Engineer: The target is the copper chaperone PCu(A)C: MRWTALLVLMGVALAQPLRLEQGWVRRVPGDVTAAYMVLYNPGDRPVRIVGASSPIASRVEFHQTTRGGHDHHADLSAMRRVAALVVPARGRLEVLPGGYHLMLYGLREKNPRPLQEGQRVAITLRLEGGGSVTFSLPVETR
The starting nanobody, numbered sequentially along its chain, is: EVQLVESGGGLVQAGGSLRLSCVASGIILGLFLIAWYRQPPGNERDWVATIFGDIINYADSVKGRFTVSRDNAKNTLYLQMNSLEPEDTATYYCWDLPFDIWGQGTLVTVSS

A model of the two together, with the target as the first chain:
Amino acid sequence: MRWTALLVLMGVALAQPLRLEQGWVRRVPGDVTAAYMVLYNPGDRPVRIVGASSPIASRVEFHQTTRGGHDHHADLSAMRRVAALVVPARGRLEVLPGGYHLMLYGLREKNPRPLQEGQRVAITLRLEGGGSVTFSLPVETR
Amino acid sequence: EVQLVESGGGLVQAGGSLRLSCVASGIILGLFLIAWYRQPPGNERDWVATIFGDIINYADSVKGRFTVSRDNAKNTLYLQMNSLEPEDTATYYCWDLPFDIWGQGTLVTVSS
Repeated sequence: MRWTALLVLMGVALAQPLRLEQGWVRRVPGDVTAAYMVLYNPGDRPVRIVGASSPIASRVEFHQTTRGGHDHHADLSAMRRVAALVVPARGRLEVLPGGYHLMLYGLREKNPRPLQEGQRVAITLRLEGGGSVTFSLPVETR
Repeated sequence: EVQLVESGGGLVQAGGSLRLSCVASGIILGLFLIAWYRQPPGNERDWVATIFGDIINYADSVKGRFTVSRDNAKNTLYLQMNSLEPEDTATYYCWDLPFDIWGQGTLVTVSS
């Protein structure tokens, strides 16, 4: 049934492993900034994000900000690199100030001018097991 | 609680120097991206400089005159401002990227 196969292909073609509910690149002049996003996973299995890239950056790293550390007695916040981000099955991952960050490096090498308010920036997320998803994010002062 | 407190502002004649301090609490300052911004009277905030680890960047208008440094033992960021010009008159703020927190600012006035 060619009509039924077309509907299946359209369903698969429109079913992205992750959906962007909001996101932006922080407008910070200089060589380093951050990107933020809220990702929804409509699927039945967790999605692991193991890398990221962007044409505006030479390198992208995942960072997590934690308060006081779970295994520490001091009430000091730290930021550390993490290898992967996980979007729960049927759930959301918040990459927002005070929590996770996508840190973008090498901006001056890649961009002859500082990023401008409203400029669109492509962010590609690489998924465990292969595949990727790309989002267009606005540059914003927030 | 994460706080940033700027100090060291004041009145200085053109050609003079001033050193600003930003004391951080609630974070390990050397592990965070921190920036200096300034807001001239009646204008928007302008970026001055950013430090993240060993990566330091300056706005073109201050490069060669301003120097950022960090004292990890005191959890303090410094902005050394030399060869000051009247156009450097502003309230100076330090800002923390990961928490998006601003200090209350310190006023620098450069007289002719």

Analyst: All structures and binding outcomes here are predictions, untested by experiment.

Engineer: The first step changes the binder's F to E at position 32 and F to N at position 52. What happens?

Analyst: The variant is predicted to bind worse, so the starting design remains the template. In CDR1, F32 lies against target S77, A78 and M79; in CDR2, F52 covers target V32, M79, M103 and Y105. E32 instead hydrogen-bonds to the M79 backbone, N52 only grazes the target, and the pose shifts. Polar replacements probably suit this greasy patch poorly.

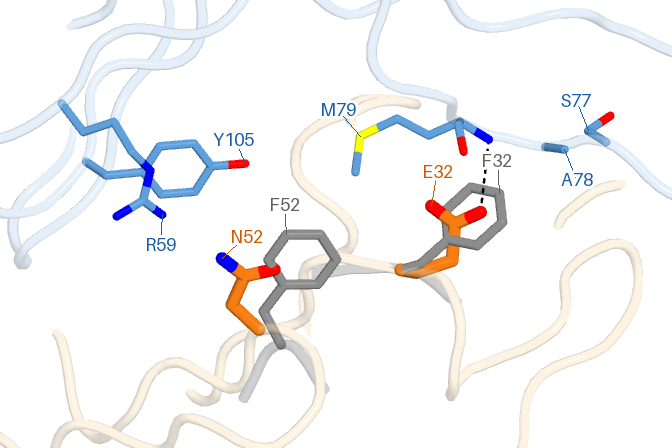
F to E at position 32 and F to N at position 52 near target M79 and Y105, old binder overlaid on the new pose, with old side chains gray, new ones orange and target residues blue. Here and below, any dashes link polar atoms that lie close in one sampled model; the text follows the consensus of the predictions, so the two can differ.

Engineer: What about Y to R at position 58 and F to M at position 99?

Analyst: Predicted affinity is much lower. In the template, the Y58 backbone hydrogen-bonds to target R108, and F99 in CDR3 rests on target T65, S77 and G98. The variant cannot be placed reliably, leaving the cause unclear.

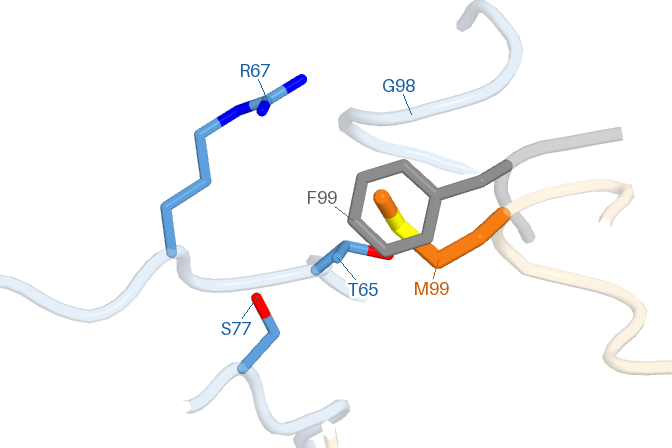
F to M at position 99, with target T65, S77 and G98.

Engineer: And G to S at position 30 with P to N at position 98?

Analyst: This pair is predicted to boost binding and enters the template. In CDR3, N98 keeps proline's contact with target M79 and backbone bond to target G98, while its amide hydrogen-bonds to target T65 and H101. That plausibly explains the gain, as binder position 30 makes no lasting contact, but neither mutation is tested alone.

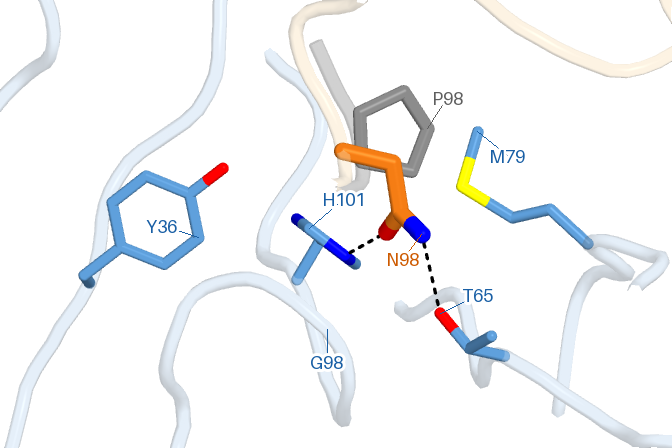
P to N at position 98, with target T65, M79 and H101.

Engineer: Next, N to L at position 98 and F to L at position 99?

Analyst: They are predicted to be very harmful and are dropped. L98 touches target M79, H101 and M103 but cannot make the amide's hydrogen bonds, while L99 only skims the surface phenylalanine covered. Either loss could contribute.

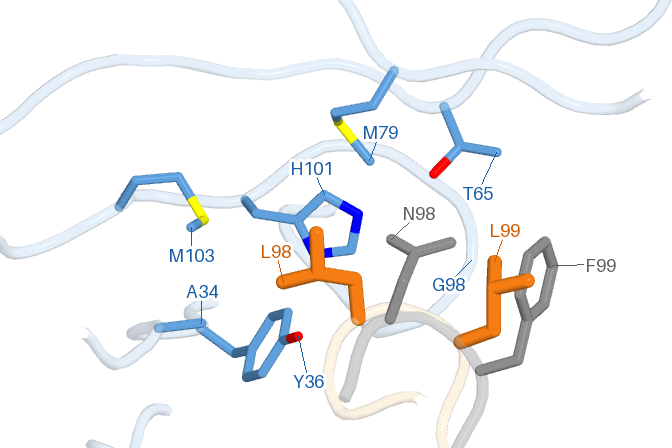
N to L at position 98 and F to L at position 99, with target T65, M79 and H101.

Engineer: How about F to L at position 52 and L to F at position 97?

Analyst: These are predicted to diminish binding sharply, and no trustworthy pose emerges. Leucine may underfill the patch beneath F52, or phenylalanine may crowd the spot where CDR3's L97 meets target R26 and A34.

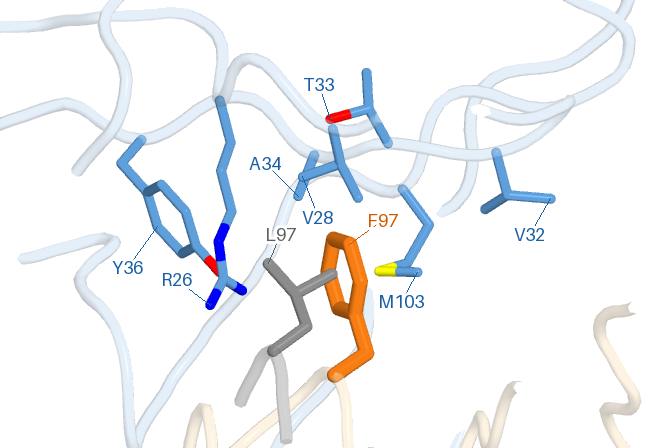
L to F at position 97, with target R26, V28 and A34.

Engineer: What of I to D at position 28 and N to P at position 98?

Analyst: Predicted affinity is lower, so the template stands. In CDR1, I28 leans on target L76 and pairs backbones with target S77; the charged D28 hardly reaches either. Restoring proline also removes the amide's bonds to target T65 and H101.

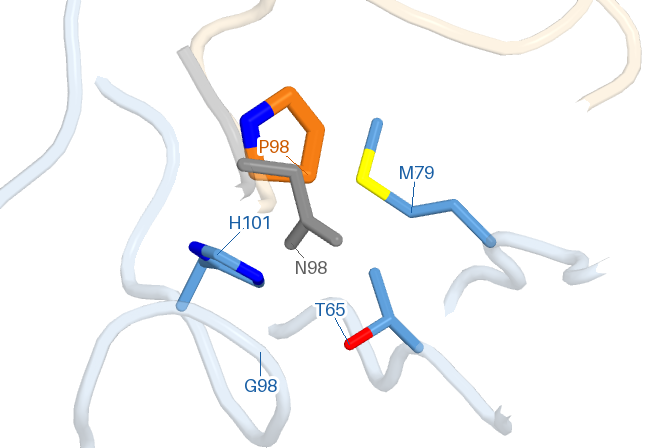
N to P at position 98, with target T65, M79 and H101.

Engineer: And G to E at position 53 with F to L at position 99?

Analyst: Together they are predicted to stabilize the complex, and both are kept. In CDR2, E53 adds packing and a hydrogen bond with target Y105, despite the like charge of target E61 nearby. L99 again makes little contact, and N98 loses its side-chain bonds, but binder F32 now reaches target T65, and binder L97 gains target V28 and a backbone bond to target R26. The gains apparently outweigh the losses.

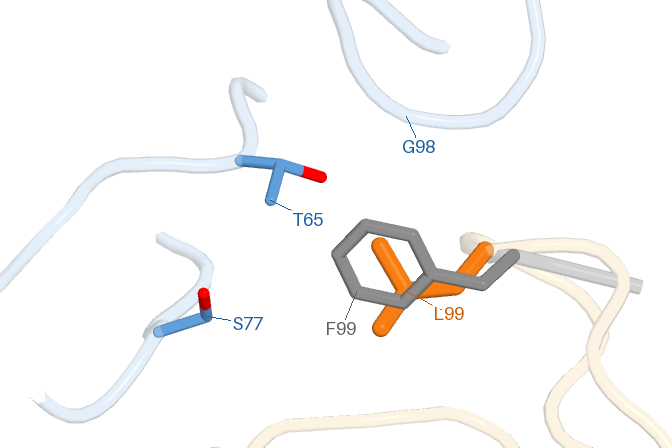
F to L at position 99, with target T65, S77 and G98.

Engineer: What follows from I to T at position 27 and D to W at position 100?

Analyst: This variant is predicted to bind far worse, with no dependable pose. Binder I27 has little contact to lose, but D100 in CDR3 forms a salt bridge with target R26. Replacing that charge with a bulky ring is the likelier cause.

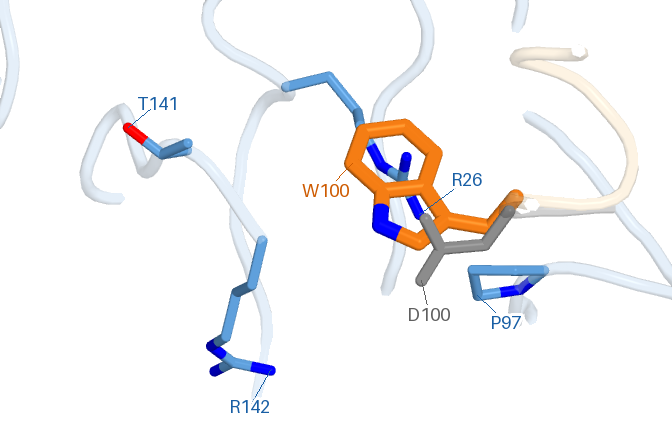
D to W at position 100, overlaid on the earlier pose, with target R26 and P97.

Engineer: Then F to V at position 52 and Y to G at position 58?

Analyst: They are predicted to destabilize the complex greatly, leaving its geometry uncertain. Valine is probably too short to span the target's patch from V32 to Y105, and glycine may loosen CDR2.

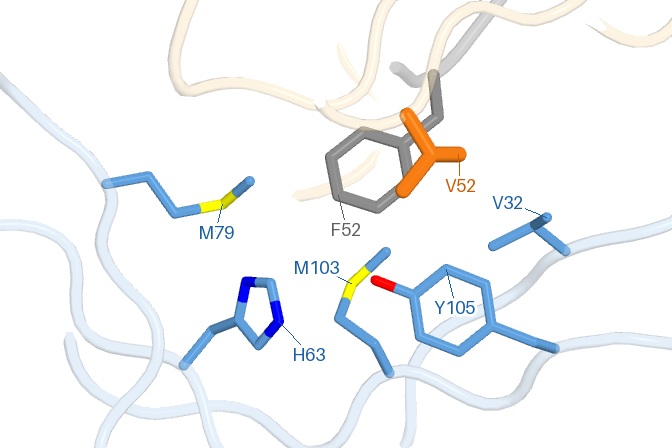
F to V at position 52, with target V32, M79, M103 and Y105.

Engineer: How do I to Y at position 55 and N to F at position 57 fare?

Analyst: Predicted affinity is far lower, without a credible pose. In the template's CDR2, I55 sits against target V32 and Y105, while N57 fits against target G30 and D31, hydrogen-bonding to the latter's backbone. Phenylalanine cannot make that bond, and the rings may be too large.

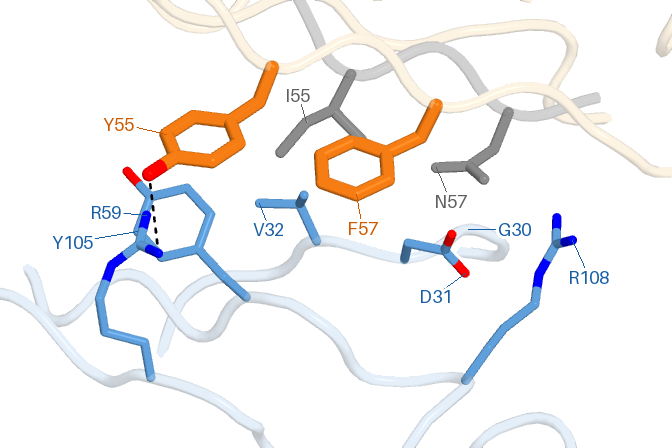
I to Y at position 55 and N to F at position 57, with target D31, V32 and Y105.

Engineer: What about G to P at position 26 and F to Y at position 32?

Analyst: This step is predicted to be very harmful, and the binder's placement is unresolved. Proline lacks a backbone NH and could disrupt position 26's pairing with target S77. Tyrosine's hydroxyl may fit badly where F32 meets target T65 and M79.

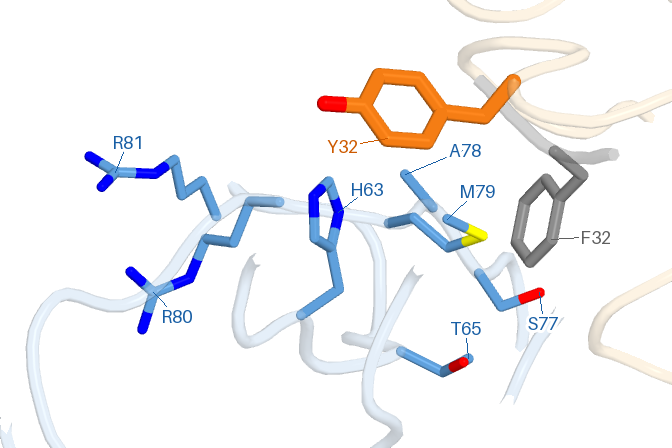
F to Y at position 32, with target T65, S77, A78 and M79.

Engineer: And I to N at position 28 with N to K at position 98?

Analyst: The pair is predicted to diminish binding greatly. With no reliable pose, I can only infer that asparagine gives up hydrophobic contact with target L76, or that a long, charged lysine fits poorly beside target M79 and H101.

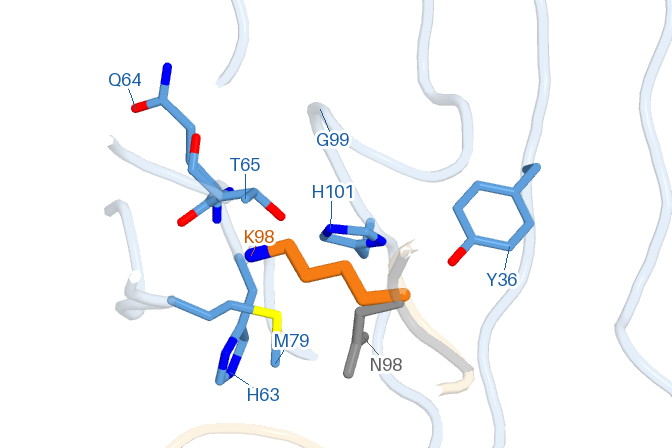
N to K at position 98, overlaid on the earlier pose, with target M79 and H101.

Engineer: Next, G to R at position 26 and I to F at position 27?

Analyst: These mutations are predicted to be helpful and join the template. Binder R26 keeps the backbone bond to target S77, and F27 lies against that serine, which isoleucine only brushed. The broader ring may supply the gain, though arginine's share is unknown.

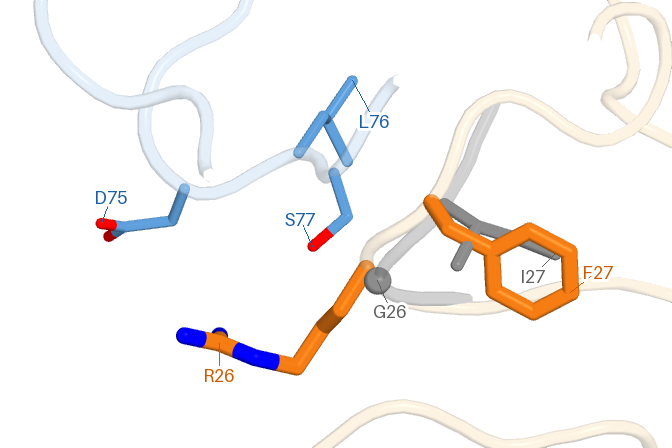
G to R at position 26 and I to F at position 27, with target D75, L76 and S77.

Engineer: From there, R to N at position 26 and F to V at position 52?

Analyst: The result is predicted to bind much worse and has no convincing pose. V52 has now fared badly alongside two different mutations, which points to the loss of the ring over the target's hydrophobic patch.

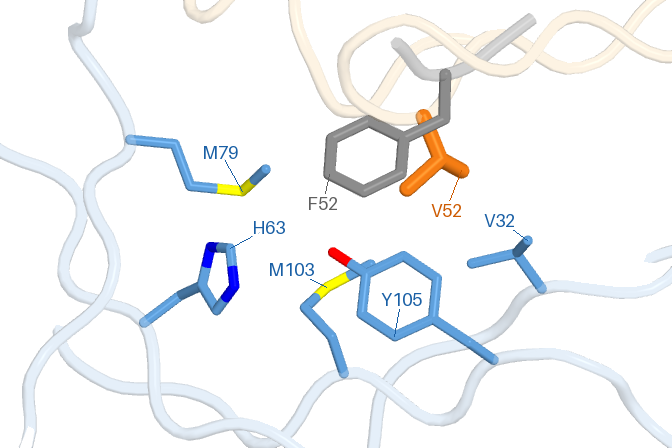
F to V at position 52, beside target V32, M79, M103 and Y105.

Engineer: What of R to I at position 26 and N to L at position 98?

Analyst: They are predicted to destabilize the complex severely. L98 retains asparagine's contacts, but CDR1 loosens: position 26 loses its backbone bond, and binder F27, I28 and L31 lose their packing against target S77, L76 and A78. That implicates I26, although L98 also appears in an earlier large drop.

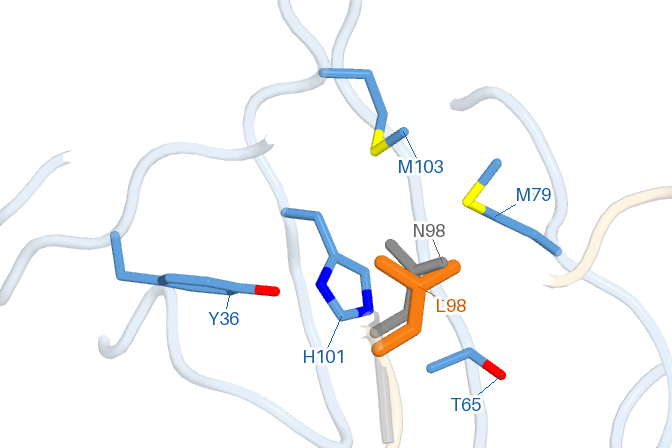
N to L at position 98, with target M79, H101 and M103.

Engineer: And F to V at position 32 with N to P at position 57?

Analyst: Predicted affinity is much lower, and the arrangement is uncertain. Valine probably cannot cover F32's broad footprint, while proline removes the amide that bonds to the backbone and side chain of target D31.

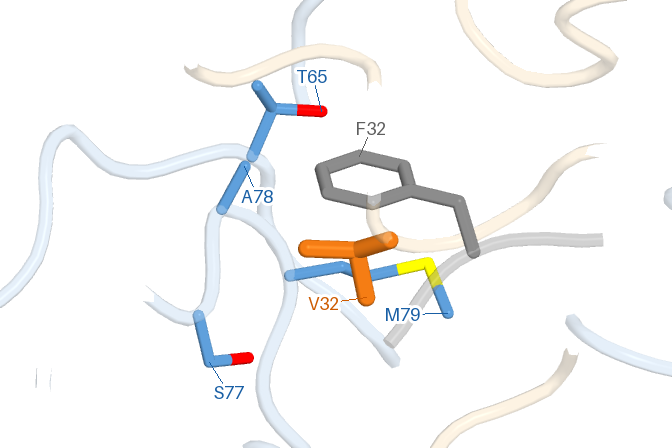
F to V at position 32, with target T65, S77, A78 and M79.

Engineer: How about F to L at position 32 and N to K at position 98?

Analyst: This combination is predicted to be very harmful, again without a reliable pose. Hydrophobicity alone may not suffice at binder position 32, but K98 accompanies a large loss for the second time, so either could be responsible.

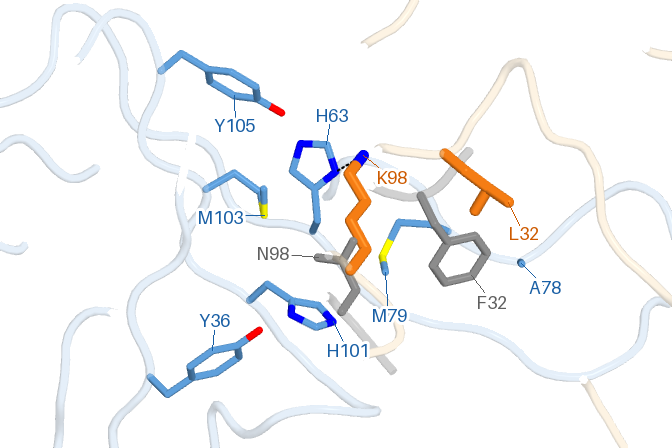
F to L at position 32 and N to K at position 98, with target A78, M79 and H101.

Engineer: What happens with F to W at position 52 and Y to S at position 58?

Analyst: They are predicted to diminish binding, so the template stays. W52 keeps phenylalanine's contacts, adds target H63 and hydrogen-bonds to target Y105. However, binder E53 loses its hold on Y105, and S58 lacks tyrosine's faint contact with target R108. The larger ring may gain at its neighbor's expense.

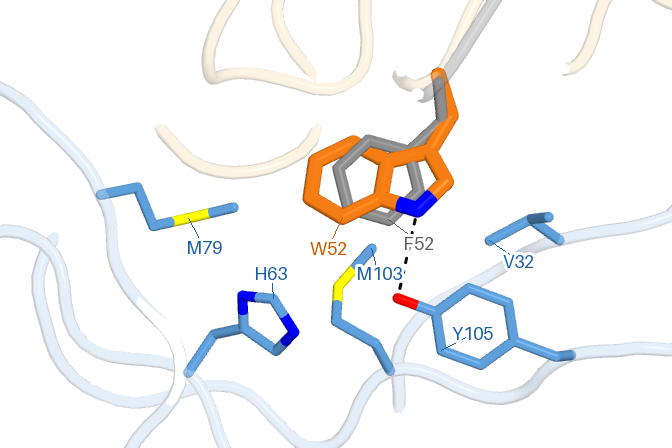
F to W at position 52, with target H63, M79, M103 and Y105.

Engineer: Which design is best overall?

Analyst: The template from step 13, which is predicted to bind far better than the start. It carries the new residues R26, F27, S30, E53, N98 and L99: EVQLVESGGGLVQAGGSLRLSCVASRFILSLFLIAWYRQPPGNERDWVATIFEDIINYADSVKGRFTVSRDNAKNTLYLQMNSLEPEDTATYYCWDLNLDIWGQGTLVTVSS

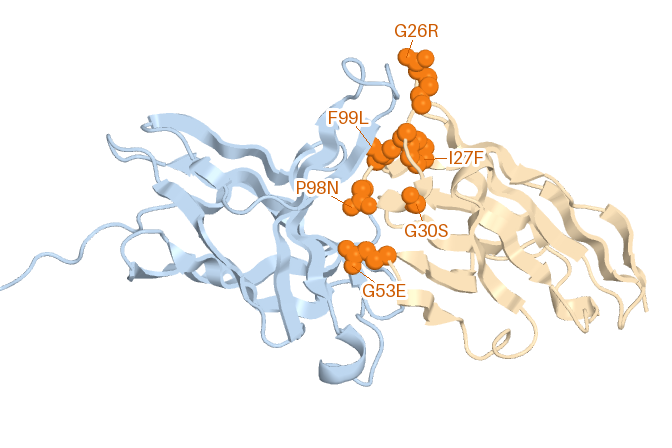
The final complex, with the target pale blue, the binder pale orange and side chains that differ from the start as orange spheres.

Engineer: So what does this target want from a binder?

Analyst: The predictions favor phenylalanine at binder positions 32 and 52, around target M79, with I55 extending the hydrophobic cover over target V32 and Y105. They favor CDR1 backbone bonds from positions 26 and 28 to target S77, supported by an aromatic residue at 27 and a hydrophobic one at 28. In CDR3, the nonpolar W95 and L97 rest against target R26 and V28.

Around these, the preferred binder side chains are polar: E53 for target Y105, N57 for target D31, N98 beside target H101, and the acidic D100 for target R26. Binder position 99 can accept leucine, at least alongside E53.

The predictions argue against shrinking or enlarging the rings at 32 and 52, polar residues at 28, leucine or lysine at 98, proline or isoleucine at 26, and giving up the amide at 57 or the charge at 100. Because every step pairs two mutations, each single-position preference remains an inference.